Substitutions in a nanobody against Psb28

Target, the bacterial photosystem II reaction center protein Psb28: MTSITPSIQFFAGIDEELSNVSLRRGRTSGKRSVLMTFNQLKAIEGFNSFTKQSLNSMRLTDEEGEISVTPSSVQFVFGGAEGDELQRVEYKFEIERDDYWDRFMRFMHRYAEANGMAYGESQP

Starting nanobody (VHH): DVQLVESGGGLVQAGGSLRLSCAASGFTFSDYAMYWGRQAPGKGREWVSGIDPLGLDKAYASSVKGRFTISRDNAKNTLYLQMNNLKPEDTALYYCVKSTSDYYLTFSTKGNSGYWGQGTQVTVSS

Modelled complex:
Amino acid sequence: MTSITPSIQFFAGIDEELSNVSLRRGRTSGKRSVLMTFNQLKAIEGFNSFTKQSLNSMRLTDEEGEISVTPSSVQFVFGGAEGDELQRVEYKFEIERDDYWDRFMRFMHRYAEANGMAYGESQP
Amino acid sequence: DVQLVESGGGLVQAGGSLRLSCAASGFTFSDYAMYWGRQAPGKGREWVSGIDPLGLDKAYASSVKGRFTISRDNAKNTLYLQMNNLKPEDTALYYCVKSTSDYYLTFSTKGNSGYWGQGTQVTVSS
Repeated sequence: MTSITPSIQFFAGIDEELSNVSLRRGRTSGKRSVLMTFNQLKAIEGFNSFTKQSLNSMRLTDEEGEISVTPSSVQFVFGGAEGDELQRVEYKFEIERDDYWDRFMRFMHRYAEANGMAYGESQP
Repeated sequence: DVQLVESGGGLVQAGGSLRLSCAASGFTFSDYAMYWGRQAPGKGREWVSGIDPLGLDKAYASSVKGRFTISRDNAKNTLYLQMNNLKPEDTALYYCVKSTSDYYLTFSTKGNSGYWGQGTQVTVSS
């Protein structure tokens, strides 16, 4: 009947728009690391008392089901004339197991295709 | 101060092979991920392949996976792209690209960036 559109959610029912995802292998740890960048988070815009704890679980959903991700760091980057305008949120996590990495990579390719994302390095 | 000098391009028949090289200077080569990019006539720049600073992880665009192999020799500050089973669609100006970081693969809604060399032309005849 229908295919499942890949999605990223911090709160159920609120789809977030990923602007950039970058992959590397940590030199010291040897672990694969993922950095996701959101130019805005819809969850933040809906909540005046939002905290970083609100981002402790990120759900990645596609046709194979749901992956839950816990961040190793979340950084809010501000700018504008007074330095008070949120420019982006940088959400980082690591994946240790090869099978989890393979599953994550299948999600990312589906998500990138569905959202017209291109391979490339973005600048801050 | 950063310099990236590509070489190894040329005219080749479909099904043939070429090996591109990129001599890098002006930065600590082994600290950065490196990419190959290309630009076909009338098209925008396209990321082709990336490699992490130590050469352990590699990534490829779906259009070249299985045919192209990226590698690096950190002792010689040189990046390579072995291109096999070339197709007319591979005709493009190929660029060596220095990443600003150690990320070897990026998906983005914005365009490509990084430090791009001047490129080497690859032309594949049918």

The site centers on a target strand running from Ser19 to Gly26, with Arg27 just beyond it, a helix bearing Met108, His109 and Ala112, and a loop from Met117 to Gln123. The nanobody's CDR3 pairs with the strand and the loop, while CDR1 and CDR2 approach Arg27 and Arg25. Both chains are numbered sequentially, without an antibody numbering scheme.

Nothing here is measured; every structure and effect is predicted. Each trial alters the parent, meaning the best nanobody so far, and its substitutions are kept only if the variant becomes the new parent.

Trial 1. With Y104M, the predicted affinity for the target falls sharply. The binder's Tyr104 in CDR3 makes a backbone hydrogen bond with target Leu23 and lies against Leu23 and Arg24. The methionine variant has no reliable bound structure, which suggests that a flexible chain cannot replace the flat ring along this strand.

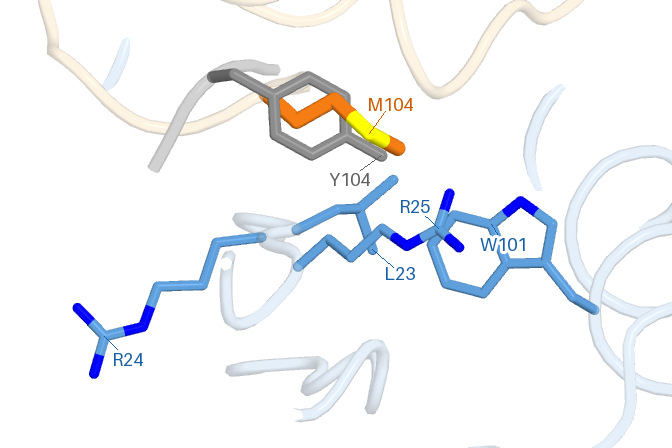
Y104M beside target Leu23, Arg24, Arg25 and Trp101, with the old side chain in gray, the new one in orange and target residues in blue. Dashes in these pictures mark polar contacts in a single prediction; a bond that most other predictions lack is treated as absent in the text.

Trial 2. Basically, S108L pushes predicted binding steeply downward. The binder's Ser108 in CDR3 pairs its backbone with target Ala118 and rests against Ser122. With leucine, the model cannot place the nanobody with confidence. A larger, nonpolar side chain may crowd this close approach to the target loop.

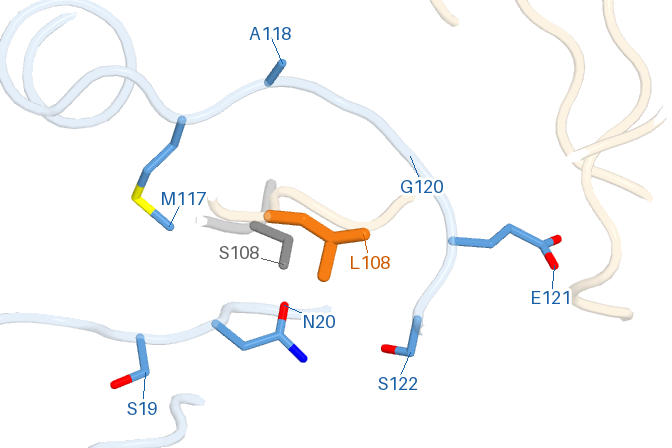
S108L near target Ser19, Asn20, Ala118 and Ser122.

Trial 3. The sequence containing S99E+Y103G+S113L is predicted to bind much more loosely. In the parent's CDR3, Ser99 and the backbone of Ser113 hydrogen bond to target Glu121, while Tyr103 covers target Ser22, Leu23, Arg24 and Leu35. No dependable complex emerges for the variant. Placing a negative charge beside Glu121 and removing a ring are both plausible causes, but the three changes cannot be separated.

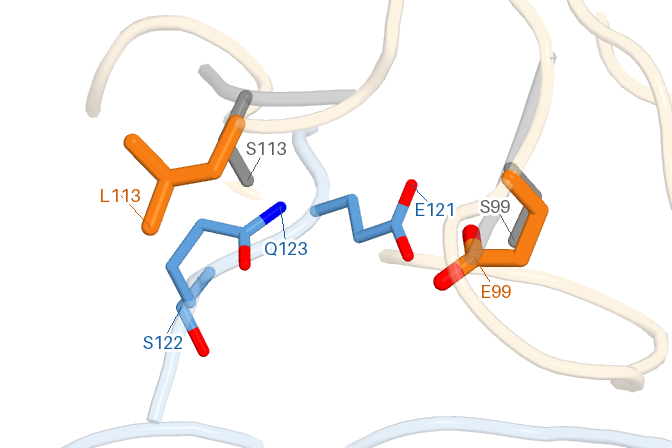
S113L and S99E near target Glu121, Ser122 and Gln123, with the variant overlaid on the parent's pose.

Trial 4. Of the two, the parent and the Y35R+Y104W+G111P variant, the better predicted binder is the variant. In CDR1, Tyr35 only leans on target Glu121, whereas Arg35 adds a salt bridge to it. Trp104 preserves the tyrosine's contacts with target Leu23 and Arg24, consistent with a preference for an aromatic ring. Gly111 in CDR3 scarcely reaches the target loop, but Pro111 sits against its Ala118 and Gly120. The binder's Ser108 also gains a hydrogen bond to the target Ser19 backbone. The credit cannot be divided, and all three substitutions enter the new parent.

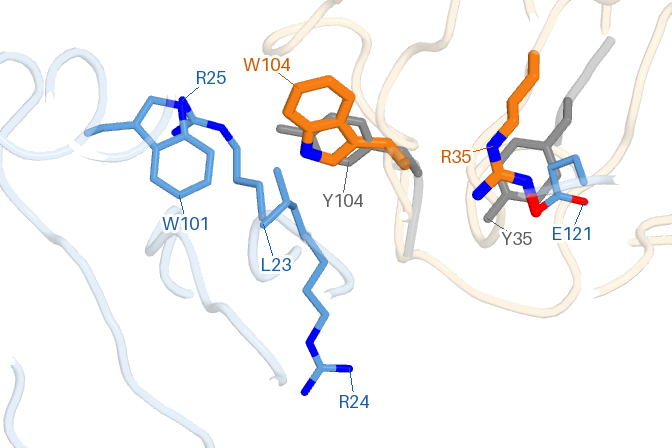
Y104W and Y35R with target Leu23, Arg24, Trp101 and Glu121.

Trial 5. With P53W+Y103F+N112S, predicted affinity rises. Pro53 in CDR2 has no consistent contact, whereas Trp53 lies against target Arg25 and Arg27 and hydrogen bonds to the Arg25 backbone. A broad indole ring is a good chemical partner for arginine. Nearby, the binder's Asp31 and Asp52 gain contacts with Arg27 and Arg25, respectively. Phe103 covers the same patch as the tyrosine. In CDR3, Ser112 replaces the asparagine's backbone bonds to target Glu121 and Ser122 with a hydrogen bond to the Glu121 backbone. The three are carried forward together, their separate effects unknown.

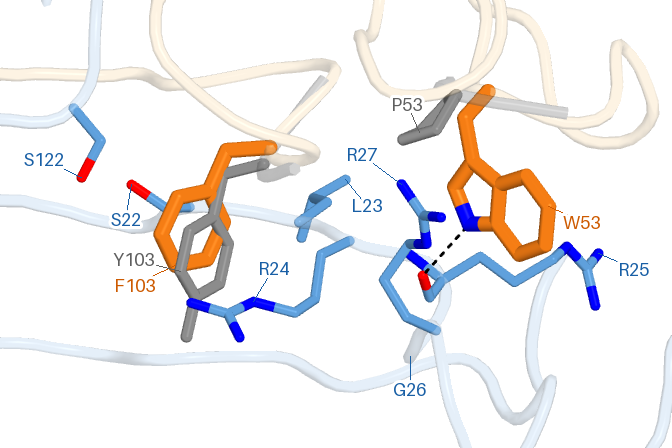
Y103F and P53W along target Ser22 to Arg27.

Trial 6. L105V drives predicted binding far downward. The binder's Leu105 in CDR3 touches both Leu23 on the target strand and Tyr119 on the target loop. Valine keeps the backbone bond and packing with Leu23 but loses Tyr119. Being hydrophobic is apparently not enough: the side chain also needs the length to span both.

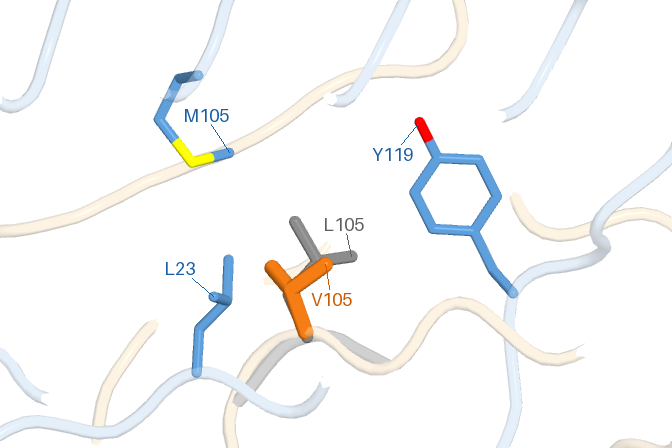
L105V with target Leu23, Met105 and Tyr119.

Trial 7. The sequence containing D57I is expected to bind far more loosely. The parent's Asp57 in CDR2 forms salt bridges with target Arg25 and Arg32. Isoleucine can form neither, and the variant's placement on the target is uncertain. This positively charged patch seems to need an acidic partner.

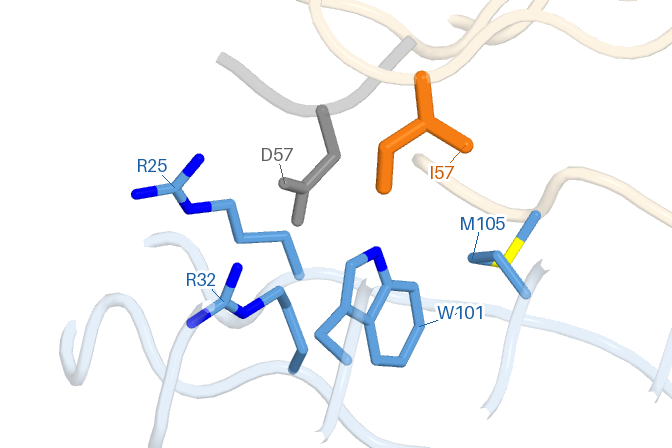
D57I near target Arg25 and Arg32.

Trial 8. Between the parent and the T100K+F103N+S112Y variant, the better predicted binder is the parent. In CDR3, Lys100 keeps the threonine's backbone bond to target Glu121 and packs against it, without forming a salt bridge. Asn103 hydrogen bonds to target Ser22 but gives up the ring's contacts with Leu23, Arg24 and Leu35. Tyr112 trades the serine's hydrogen bond for packing along target Tyr119 to Glu121. The binder also loses hydrogen bonds from Asp31 and Ser99. The uncovered patch at position 103 may matter, although no change is isolated.

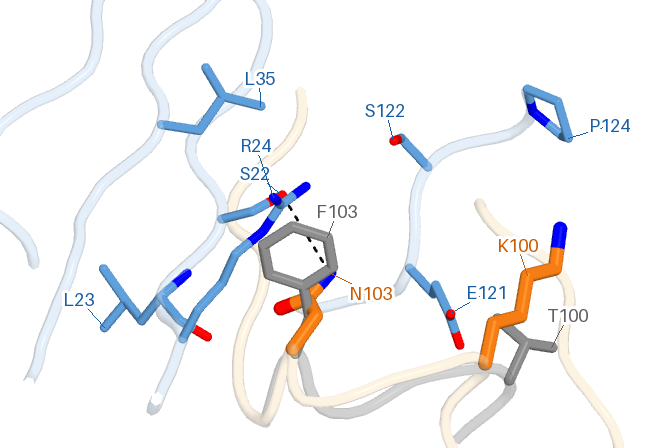
F103N and T100K with target Ser22, Leu23, Arg24, Leu35 and Glu121.

Trial 9. With S112G, the predicted affinity goes up. The binder's Ser112 hydrogen bonds to the backbone of target Glu121, and Gly112 does so through its own backbone, while the binder's Thr106 loses contact with target Ser122. Glycine's small size and flexibility may let the two backbones meet more comfortably. This variant becomes the parent.

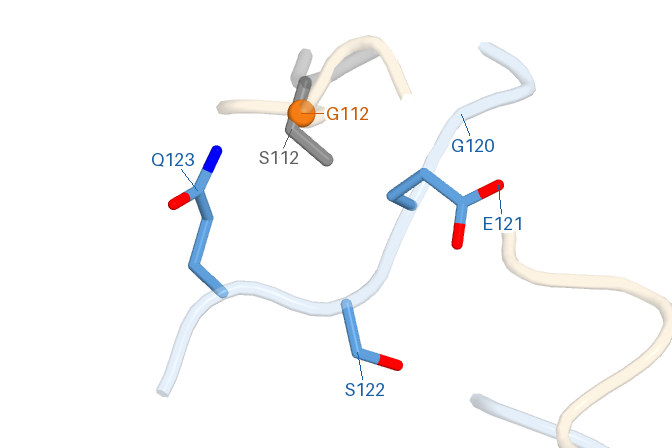
S112G beside target Gly120 to Gln123.

Trial 10. S30L pushes predicted binding upward. Ser30 in CDR1 only grazes target Arg27, whereas Leu30 makes a backbone hydrogen bond to it. Elsewhere, the binder's Pro111 loses contact with target Gly120. Since the new bond does not involve the side chain, the contacts do not explain why leucine helps. Leu30 is carried forward.

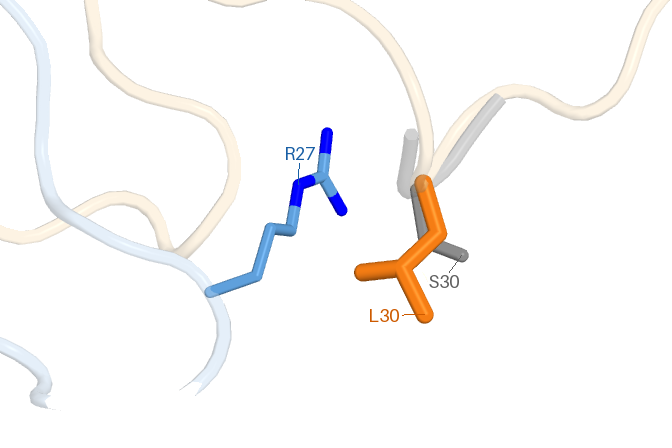
S30L beside target Arg27.

Trial 11. The sequence containing L54I+D102Q+T106V is predicted to bind more loosely. Leu54 in CDR2 rests on target Arg25, which Ile54 hardly reaches. In CDR3, Gln102 still touches target Arg24 and Arg27 but lacks the aspartate's salt bridges to both. Val106 resembles threonine in shape but has no hydroxyl to bond with target Ser22. The binder's Leu30 and Asp31 also lose their backbone bonds to Arg27. Each substitution gives something up, so none can be singled out.

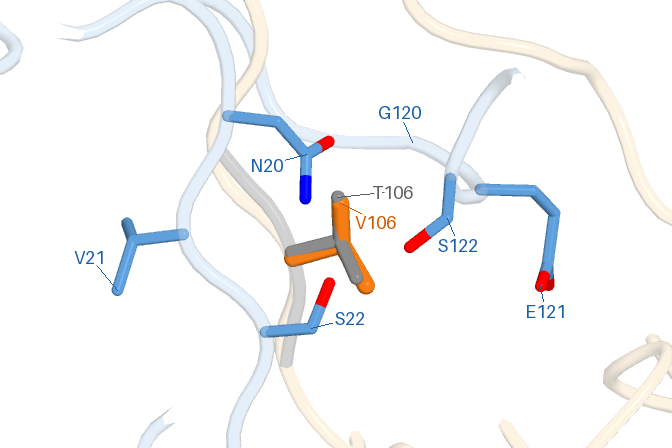
T106V with target Asn20 to Ser22 and Gly120 to Ser122.

Trial 12. Of the parent and the D52N variant, the one expected to bind better is the parent. Asp52 in CDR2 packs against target Arg25 and forms a salt bridge with it. Asparagine, similar in size but neutral, makes almost no contact. The binder's Trp53 and Leu54 also come away from Arg25, and its Asp31 loses a salt bridge to target Arg27. The charge at position 52 appears to hold its neighbors in place as well.

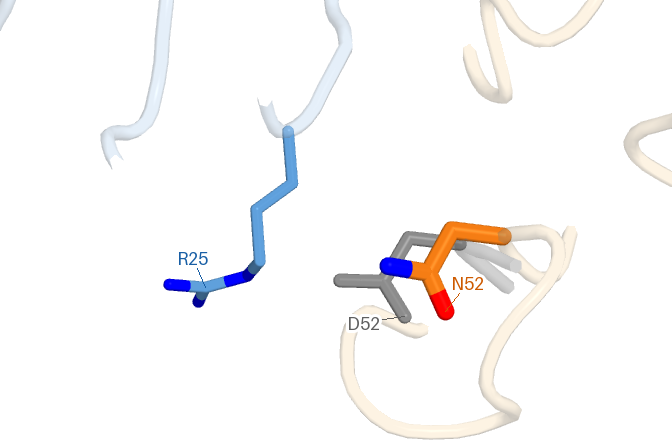
D52N beside target Arg25.

Trial 13. With G112V, predicted affinity drops steeply. Valine keeps the glycine's backbone bond with target Glu121 and adds packing against it, and the binder's Thr109 gains contact with target Met117. However, the binder's Asp31 loses a hydrogen bond, and its Asp102 a salt bridge, to target Arg27. A branched side chain may strain CDR3 or shift the nanobody, costing more than the local contacts provide.

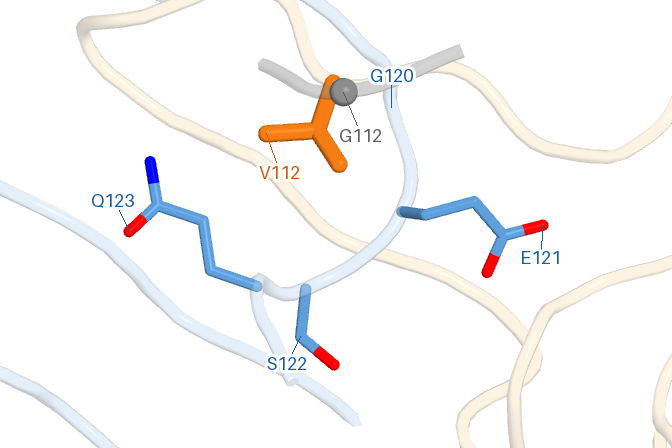
G112V beside target Gly120 to Gln123.

Trial 14. Basically, L105N+S108K+G112L sends predicted binding far downward. The parent's Leu105 spans target Leu23 and Tyr119, its Ser108 hydrogen bonds with target Ser19, Asn20 and Ala118, and its Gly112 pairs with target Glu121. The variant yields no trustworthy complex. It makes a hydrophobic position polar and enlarges two small residues, any of which could be responsible.

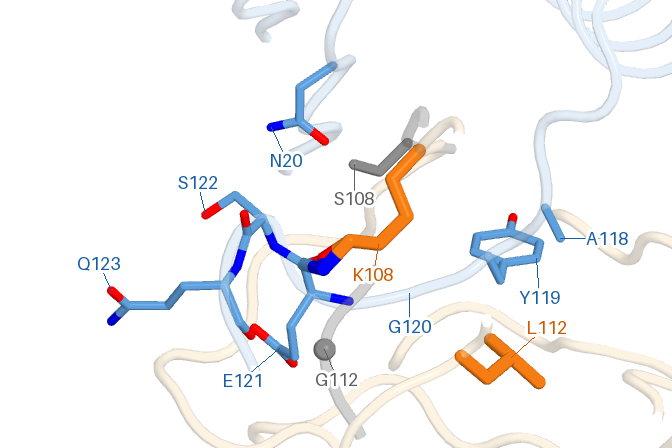
S108K and G112L near target Asn20 and Ala118 to Gln123.

Trial 15. The sequence containing L30Y+F107L+S108R is modelled as binding much more loosely. Phe107 in CDR3 pairs its backbone with target Val21 and nestles among Val21, Met108, His109, Ala112, Met117 and Tyr119. The parent's Leu30 and Ser108 supply the hydrogen bonds described above. The variant's binding position is unresolved. Leucine may underfill the pocket and arginine may crowd the serine's place, but an effect of Tyr30 cannot be excluded.

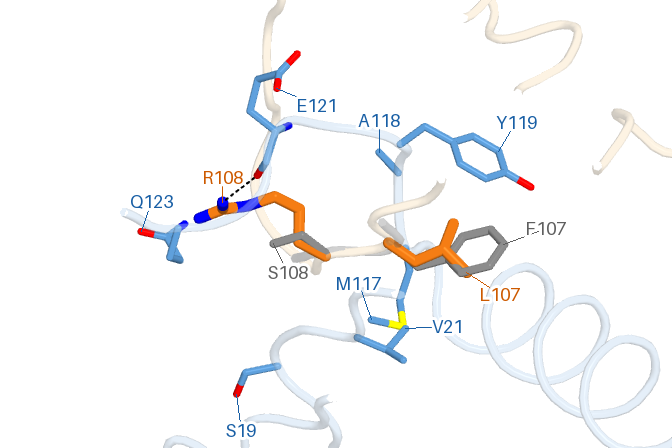
F107L and S108R with target Ser19, Val21, Met117, Ala118 and Tyr119.

Trial 16. Of the two, the parent and the D52E+F103Y+T109P variant, the better predicted binder is the parent, by a wide margin. Glu52 keeps the salt bridge to target Arg25, and Tyr103 keeps the phenylalanine's contacts. Thr109 in CDR3 hydrogen bonds to the target Ser19 backbone through both its backbone and its side chain, whereas Pro109 barely reaches that residue. The binder's Arg35, Asp57 and Thr100 also lose contacts. Proline, lacking both a backbone NH and a hydroxyl, is the likeliest cause, though it is not tested alone.

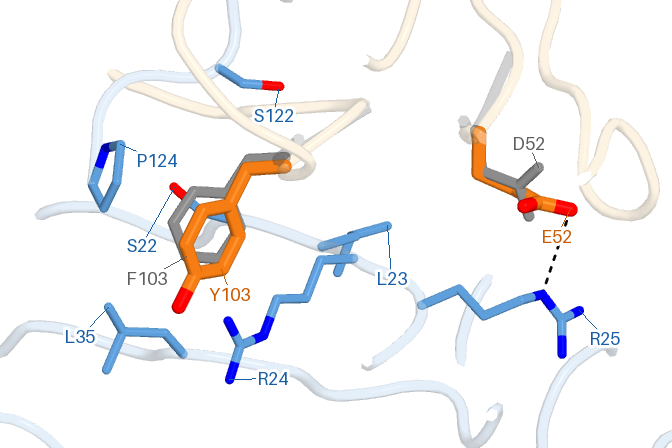
F103Y and D52E with target Ser22 to Arg25 and Leu35.

Trial 17. With G112S, the predicted affinity falls. Serine retains the backbone bond to target Glu121, but the binder's Thr100 loses a hydrogen bond to that residue. This reversal agrees with trial 9 and suggests that even a small side chain is a burden at position 112.

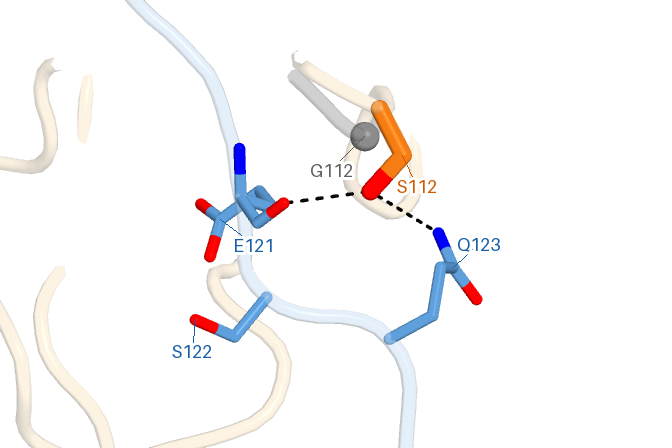
G112S beside target Glu121, Ser122 and Gln123.

Trial 18. L105E pushes predicted binding sharply downward. Glutamate puts a charge where the binder's Leu105 packs against target Leu23 and Tyr119, and no convincing bound arrangement results. Together with the valine variant, this points to a need for both length and nonpolar character.

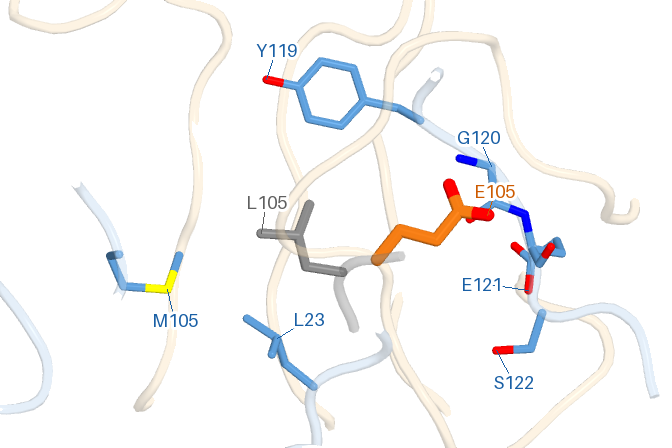
L105E near target Leu23, Met105 and Tyr119, with the variant overlaid on the parent's pose.

The best design overall is the parent established in trial 10, which carries S30L+Y35R+P53W+Y103F+Y104W+G111P+N112G. It is predicted to bind far better than the starting nanobody, and its interface is modelled with confidence.

Final nanobody: DVQLVESGGGLVQAGGSLRLSCAASGFTFLDYAMRWGRQAPGKGREWVSGIDWLGLDKAYASSVKGRFTISRDNAKNTLYLQMNNLKPEDTALYYCVKSTSDFWLTFSTKPGSGYWGQGTQVTVSS

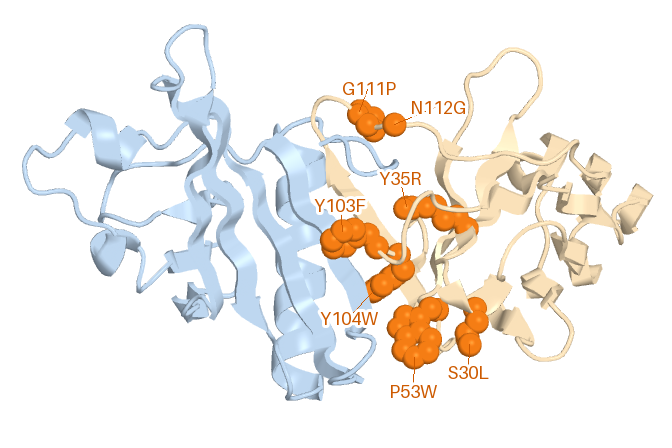
The whole final complex, with the target in pale blue, the binder in pale orange and side chains that differ from the start as orange spheres.

Against this target, the predictions favor a CDR3 that pairs its backbone with both the target strand and the target loop. They favor aromatic rings at binder positions 103 and 104, leucine at 105 to span target Leu23 and Tyr119, and a small polar serine at 108. Glycine is preferred at 112, against target Glu121. Phe107 in its pocket and the hydrogen bonding of Thr106 and Thr109 also look worth keeping, although these are changed only in combinations.

Around target Arg24, Arg25, Arg27 and Arg32, the predictions favor acidic partners, most clearly the binder's Asp52 and Asp57, supported by Asp31 and Asp102. Leu30 helps modestly in terms of contacts but plainly in predicted binding. The binder's Trp53 against the arginines, Arg35 opposite target Glu121 and Pro111 against target Ala118 belong to favored combinations, without individual proof. The changes to avoid are neutralizing the CDR2 aspartates, removing the ring at 104, shortening or charging 105, enlarging 108 or 112, and probably placing proline at 109.